# Nanobody changes against a gammaproteobacterial anti-sigma factor

Target, an anti-sigma factor from Gammaproteobacteria (possibly a single domain): MDIKRTITECGDLIVKLNGDFDALSVAEIRPDFEAITAEVQQQIILDLRQVGFIDSSGIGAIVFLYKRLKAEGRGLELTGARGQPKQLLELLRIHQVISIR

Starting nanobody, numbered sequentially along its chain: EVQLQESGGGLVQAGGSLRLSCAASGRTFSIKLMGWFRQAPGKEREFVAEIILFVGIRYYADSVKGRFTISRDNAKNTVYLQMNSLKPEDTAVYYCAAITVSEDLGTYWGQGTQVTVSS

This is the structural model for those sequences.
């Protein structure tokens, strides 16, 4: 899995994931998520446009990030999901807790 | 809070079958997703199978598709993994996972059950 980070003019962090968001990729990107929780951006946008599959470990990583950010008054938004990731997020009703664009 | 308890692991010969069970207890009505992962010695934990509980949609890793079946007992908040045509490469600790989505998002893991497939 590839991860790319961009800071917008407003100071928001966009995190783009490319590949399957499964147990292997979660282990691989954990340091990046830990680093994000220690940074200062008030709003994090996780872009799932190029994620082809997500399992419960991927959902768990999102929950970890959300809870850590929320504890600091920081926000998380999910965007761009399509295919299986979009279907899973909808069926789980993740939007009731985590903002989805 | 949710607690998960796996059972059904053991030693089996190649080509054999096992059925794993994962019983959920505690605040189980907020569970939306349950599934199985496995971890072989020296390897990262990998996805095996998942089921979305109320709609029954199932997902499988390519390596187990056609051999493993995930199913649910609606009355008991229990999921099963039927493992057929077992191979030595299926040897691992198998973990149950659950996602809750209600007033609080939660991720829960069981302690694992060992499956050993001998040649």
């Amino acid at each position: 899995m590839d991860i790319k980070r961009t800071i917008t003019e407003c100071g928001d962090l966009i995190v783009k994931l490319n590949g399957d968001f499964d147990a292997l990729s979660v282990a691989e990107i954990r340091p990046d998520f830990e680093a994000i929780t220690a940074e200062v951006q008030q709003q994090i946008i996780l872009d799932l446009r190029q994620v082809g599959f997500i399992d419960s470990s991927g959902i768990g990583a999102i929950v970890f990030l959300y809870k850590r950010l929320k504890a600091e008054g920081r926000g998380l938004e999910l965007t761009g999901a399509r295919g299986q990731p979009k279907q899973l997020l909808e069926l789980l009703r993740i939007h009731q807790v985590i903002s989805i664009r | 809070e949710v607690q998960l308890q796996e059972s059904g692991g053991g030693l089996v010969q190649a080509g054999g079958s096992l059925r794993l069970s994962c019983a959920a207890s505690g605040r189980t009505f907020s569970i939306k997703l349950m599934g199985w992962f496995r971890q072989a010695p020296g390897k990262e934990r990998e996805f095996v199978a998942e089921i979305i509980l109320f709609v029954g949609i199932r997902y499988y890793a390519d390596s187990v598709k056609g051999r493993f079946t995930i199913s649910r007992d609606n009355a008991k908040n229990t999921v099963y993994l039927q493992m057929n045509s077992l191979k030595p490469e299926d040897t691992a600790v198998y973990y149950c996972a659950a996602i809750t989505v209600s007033e609080d998002l939660g991720t829960y893991w069981g302690q694992g059950t060992q499956v050993t497939v001998s040649s």

Every structure and binding effect described here is a computational prediction, not a measurement.

Step 1. Lys32Trp, in CDR1, gives a large predicted loss. Lys32 rests against target Leu92 in the starting design, whereas the tryptophan variant cannot be placed reliably on the target. A rigid indole ring may not fit where a flexible lysine does, although there are no dependable new contacts to confirm this. The starting sequence remains the working design.

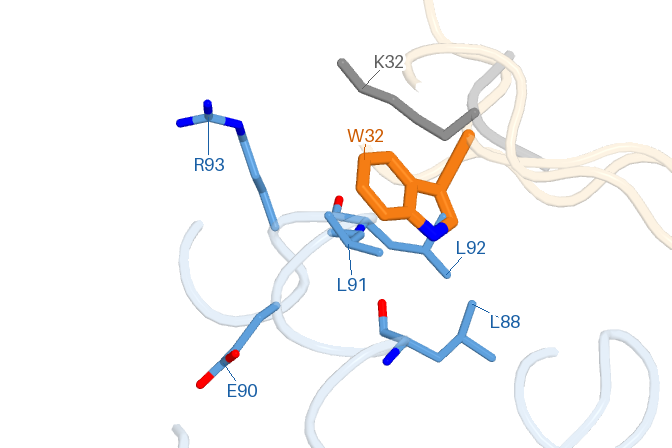
Lys32Trp overlaid on the earlier pose, with the old side chain in gray, the new one in orange, and target Leu88, Glu90, Leu91, Leu92 and Arg93 in blue. The close-ups each come from a single predicted structure, whose polar contacts are dashed; the description keeps to bonds found in a majority of the models.

Step 2. The predicted effect of Ile52Val, in CDR2, is positive. Isoleucine touches target Leu88 and Leu91, while valine, shorter by one carbon, reaches only Leu91. The smaller side chain may sit more comfortably against these helical leucines while keeping the contact hydrophobic. Val52 enters the working design.

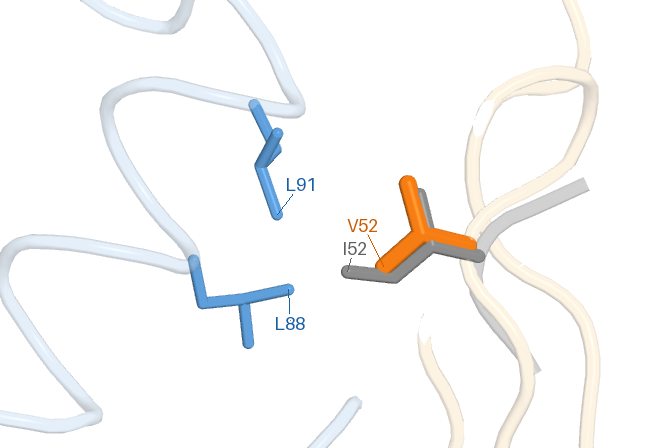
Ile52Val beside target Leu88 and Leu91.

Step 3. Leu33Lys, in CDR1, produces a large predicted loss. Leu33 lies against target Ser56, Leu88 and Leu92, and with lysine no trustworthy bound arrangement emerges. The likely cause is the cost of burying a charge against a mostly nonpolar patch. Leucine stays.

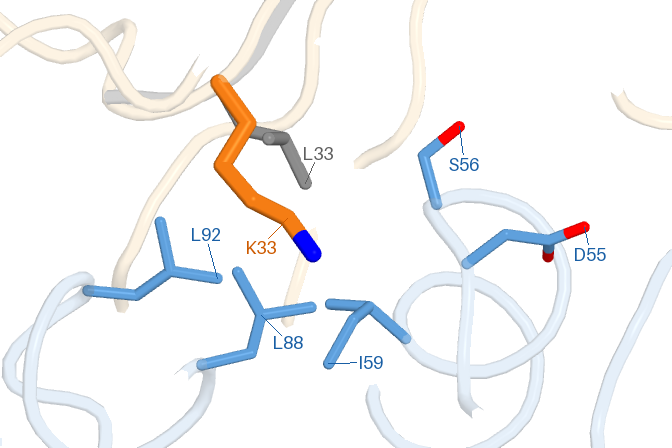
Leu33Lys overlaid on the earlier pose, with target Asp55, Ser56, Ile59, Leu88 and Leu92.

Step 4. Ser102Asp, in CDR3, brings a predicted gain. Serine only grazes target Val97, and aspartate is similarly peripheral, brushing target Gln96 and Val97. Next to it, binder Val101 loses its contact with target Leu92. These contacts do not explain the gain. Asp102 is carried forward.

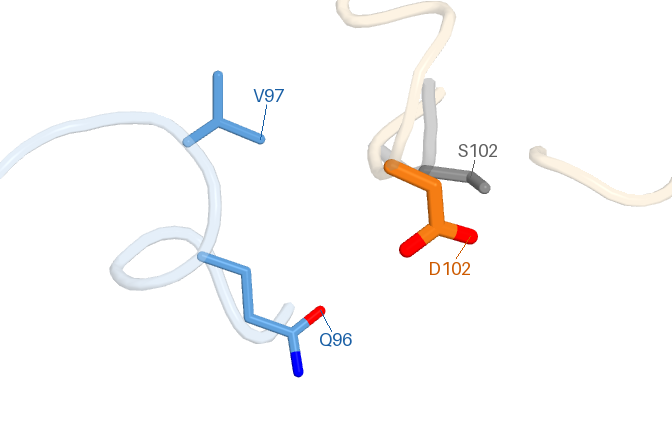
Ser102Asp near target Gln96 and Val97.

Step 5. For Leu105Val, also in CDR3, the predicted effect is positive. Both side chains meet target Val63 and Val97, but valine trades leucine's contacts with target Tyr66 and Ile98 for Ile94. The backbone hydrogen bond to target Lys67 persists. Elsewhere, binder Thr107 reaches target Val63, and binder Ile57 leaves target Leu91. The compact valine may seat the loop better on this hydrophobic surface, and it joins the working design.

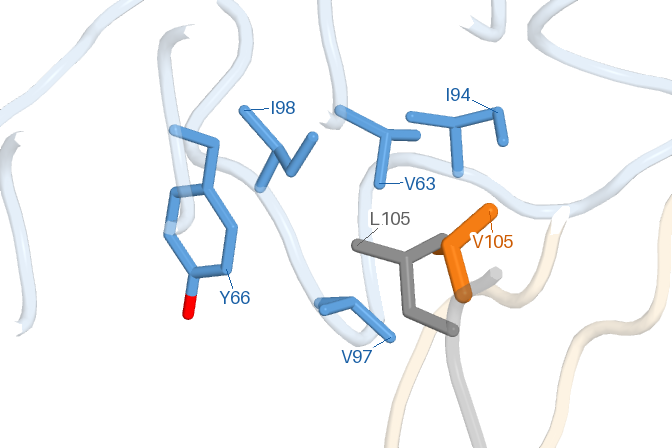
Leu105Val among target Val63, Tyr66, Ile94, Val97 and Ile98.

Step 6. Val55Phe, in CDR2, is predicted to be neutral. Valine only skims target Leu91 in the working design, whereas phenylalanine packs against it, and binder Ile57 regains its contact there. The added packing brings no evident benefit, perhaps because it lies at the rim of the interface. Val55 is retained.

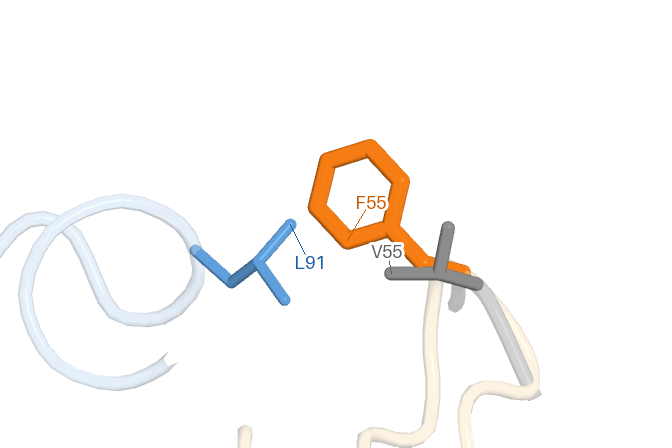
Val55Phe next to target Leu91.

Step 7. A large predicted loss follows Val105Asp in CDR3. Valine sits among target Val63, Ile94 and Val97, with its backbone hydrogen-bonded to target Lys67, but the aspartate variant has no reliable placement. A carboxylate probably gives up too much hydration among these nonpolar side chains, even with a lysine nearby. The change is discarded.

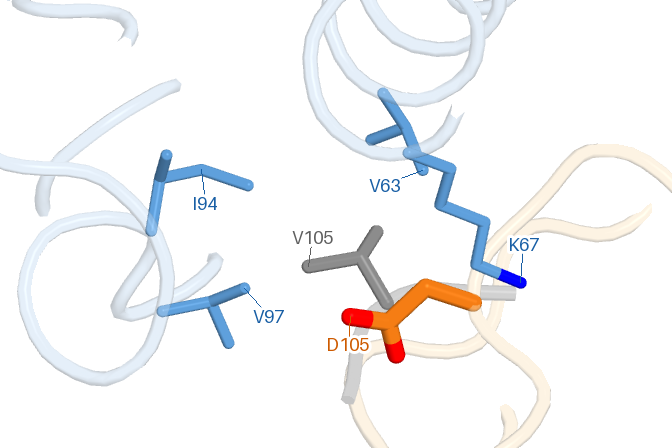
Val105Asp with target Val63, Lys67, Ile94 and Val97.

Step 8. Tyr59His, in CDR2, has a strongly negative predicted effect. Tyrosine spans target Phe53 and Gln84, while histidine holds only Phe53. Binder Leu33, Phe37 and Phe47 also lose their respective contacts with target Leu88, Asp55 and Phe53. New packing of binder Lys32 on target Leu92 and binder Val55 on target Leu91 does not compensate, nor does a salt bridge from binder Asp104 to target Lys70. The smaller, more polar ring appears to let the whole interface shift. Tyr59 stays.

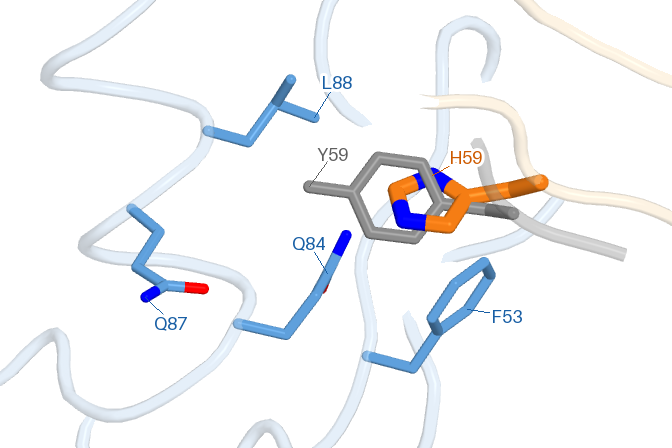
Tyr59His with target Phe53, Gln84, Gln87 and Leu88.

Step 9. Glu50His, in CDR2, results in a large predicted loss. Glutamate lies against target Asp55 and Ser56 and hydrogen-bonds to both the backbone and the side chain of that serine. Histidine preserves the packing and the backbone bond but misses the hydroxyl. Binder Leu33 separates from target Leu88, and binder Phe37 from target Ala23 and Asp55. New contacts elsewhere, including a salt bridge from binder Glu44 to target Arg30, do not offset this. The carboxylate's grip on the serine probably helps align the surrounding residues, and Glu50 is kept.

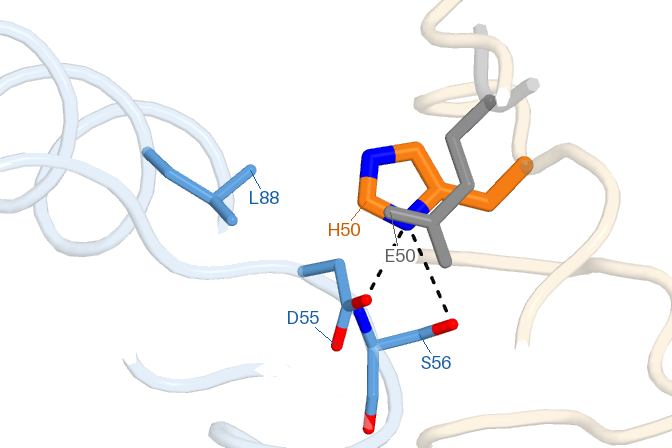
Glu50His facing target Asp55, Ser56 and Leu88.

Step 10. Glu103Asp, in CDR3, leaves predicted binding about the same. Either acid makes only glancing contact with target Val97, so shortening the side chain at constant charge plausibly matters little. Binder Val55 settles against target Leu91 without evident benefit. The working design keeps Glu103.

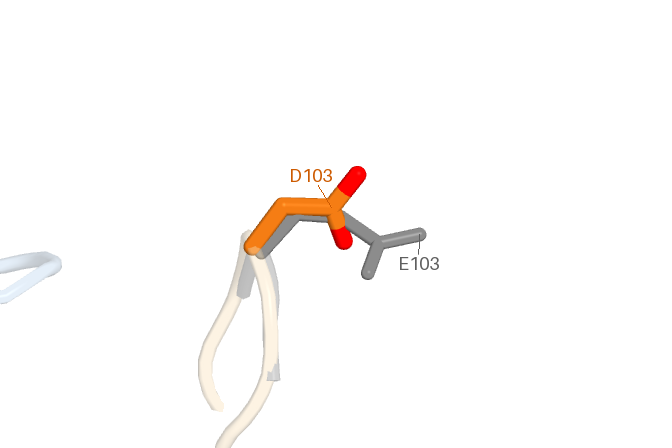
Glu103Asp, with no target residue close enough to be drawn.

Step 11. The predicted effect of Val55Ser, in CDR2, is neutral. Serine, like valine, merely brushes target Leu91. Together with step 6, this suggests that the position contributes little, since small polar and large aromatic side chains fare alike. The change is not adopted.

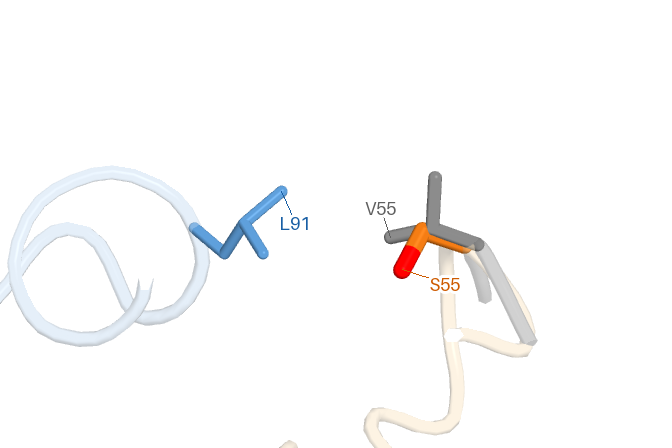
Val55Ser next to target Leu91.

Step 12. Thr107Leu, in CDR3, yields a predicted gain. Threonine contacts target Gly60 and Val63, while leucine contacts Gly60 alone, and binder Val55 closes onto target Leu91. Glycine leaves an open patch on a helix, which a larger nonpolar side chain may cover better. The Val55 contact is a less likely cause, since it also appears in the neutral step 10. Leu107 becomes part of the working design.

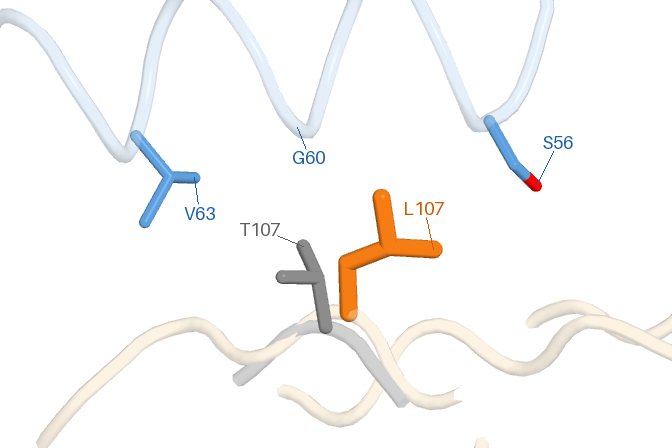
Thr107Leu with target Ser56, Gly60 and Val63.

Step 13. Arg58Thr, in CDR2, makes no appreciable predicted difference. Neither side chain has a persistent contact with the target, which fits the tolerance of a different size and charge. In the binder's framework, Glu46 takes over from Glu44 against target Leu24. Arg58 remains.

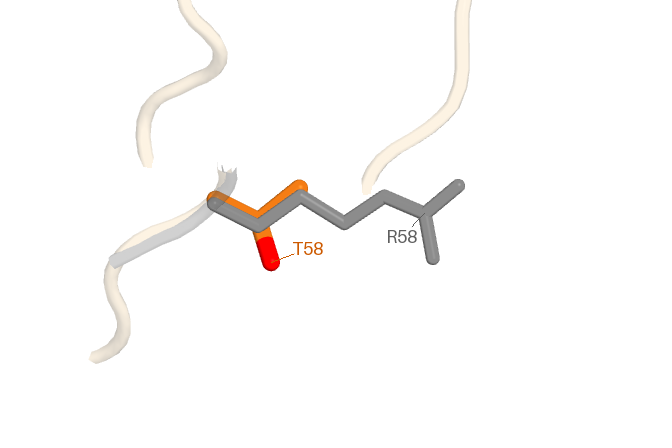
Arg58Thr, with no target residue near enough to be shown.

Step 14. With Leu33Pro, in CDR1, the predicted effect is strongly negative. Leu33 at this stage meets target Leu88 and Leu92, and the proline variant finds no well-defined position on the target. Proline has less reach, lacks a backbone NH and may distort the local fold. As in step 3, removing leucine's hydrophobic packing probably contributes. The change is dropped.

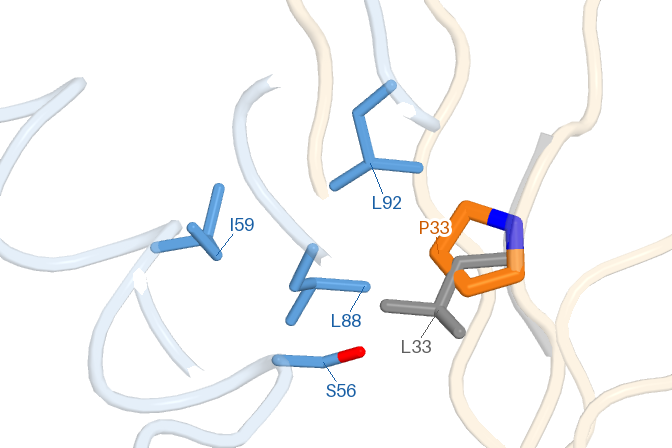
Leu33Pro with target Ser56, Ile59, Leu88 and Leu92.

Step 15. Ile99Val, in CDR3, gives a predicted loss. Both residues touch target Ser56 and Ile59, so the contact partners alone do not account for it. Valine may fill the space less completely, which would explain why the trimming favored at binder position 52 is costly here. Ile99 is retained.

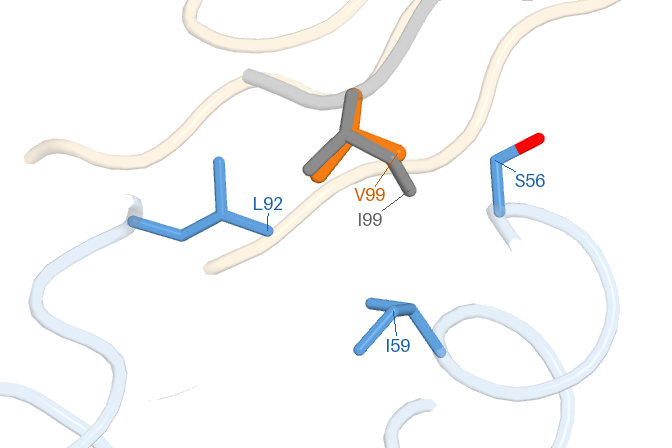
Ile99Val beside target Ser56, Ile59 and Leu92.

Step 16. Tyr59Glu, in CDR2, has a negative predicted effect. In the working design, tyrosine lies against target Phe53 and Gln84 and hydrogen-bonds to target Gln87. Glutamate keeps only the Phe53 contact, as histidine does in step 8, though the predicted loss is smaller. Both results suggest that the site favors the reach of tyrosine's ring and hydroxyl. Tyr59 stays.

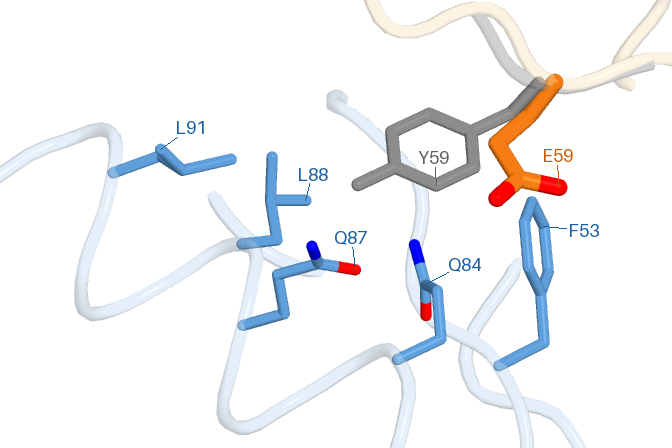
Tyr59Glu with target Phe53, Gln84, Gln87, Leu88 and Leu91.

The best design overall is Ile52Val/Ser102Asp/Leu105Val/Thr107Leu, with a large predicted gain over the start and a confidently modelled interface.

Final sequence: EVQLQESGGGLVQAGGSLRLSCAASGRTFSIKLMGWFRQAPGKEREFVAEIVLFVGIRYYADSVKGRFTISRDNAKNTVYLQMNSLKPEDTAVYYCAAITVDEDVGLYWGQGTQVTVSS

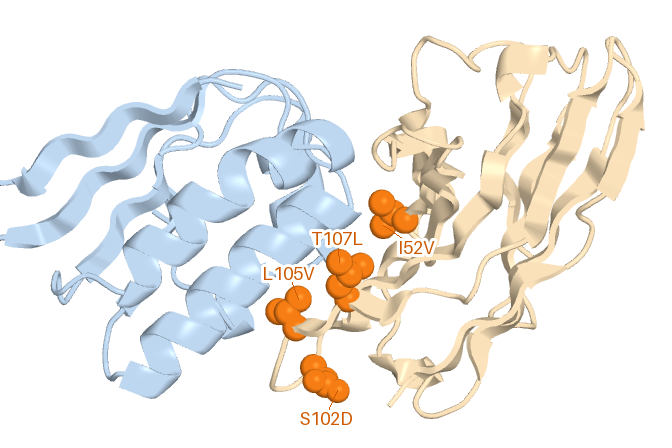
The final complex, with the target in pale blue, the binder in pale orange and the Ile52Val/Ser102Asp/Leu105Val/Thr107Leu side chains as orange spheres.

The predictions favor a binder that covers this target's helices with aliphatic side chains of well-matched size. Binder Leu33 meets target Leu88 and Leu92, Ile99 meets target Ser56 and Ile59, and Leu107 covers target Gly60. Compact valines are preferred at binder position 52, against target Leu91, and at 105, among target Val63, Ile94 and Val97.

They also favor specific polar anchors: the binder's Glu50 carboxylate bonded to target Ser56, and its Tyr59 lying across target Phe53 and Gln84 while bonding to Gln87. Aspartate is preferred to serine at binder position 102, for unclear reasons. The final model also has framework Phe37 and Phe47 around target Asp55, and a salt bridge from binder Asp104 to target Lys67, though no step tests these directly.

On the binder, the predictions argue against charge at 33 or 105, proline at 33, tryptophan at 32, histidine at 50, histidine or glutamate at 59, and shortening Ile99 to valine. Positions 55, 58 and 103 tolerate the changes tried but offer no predicted gain.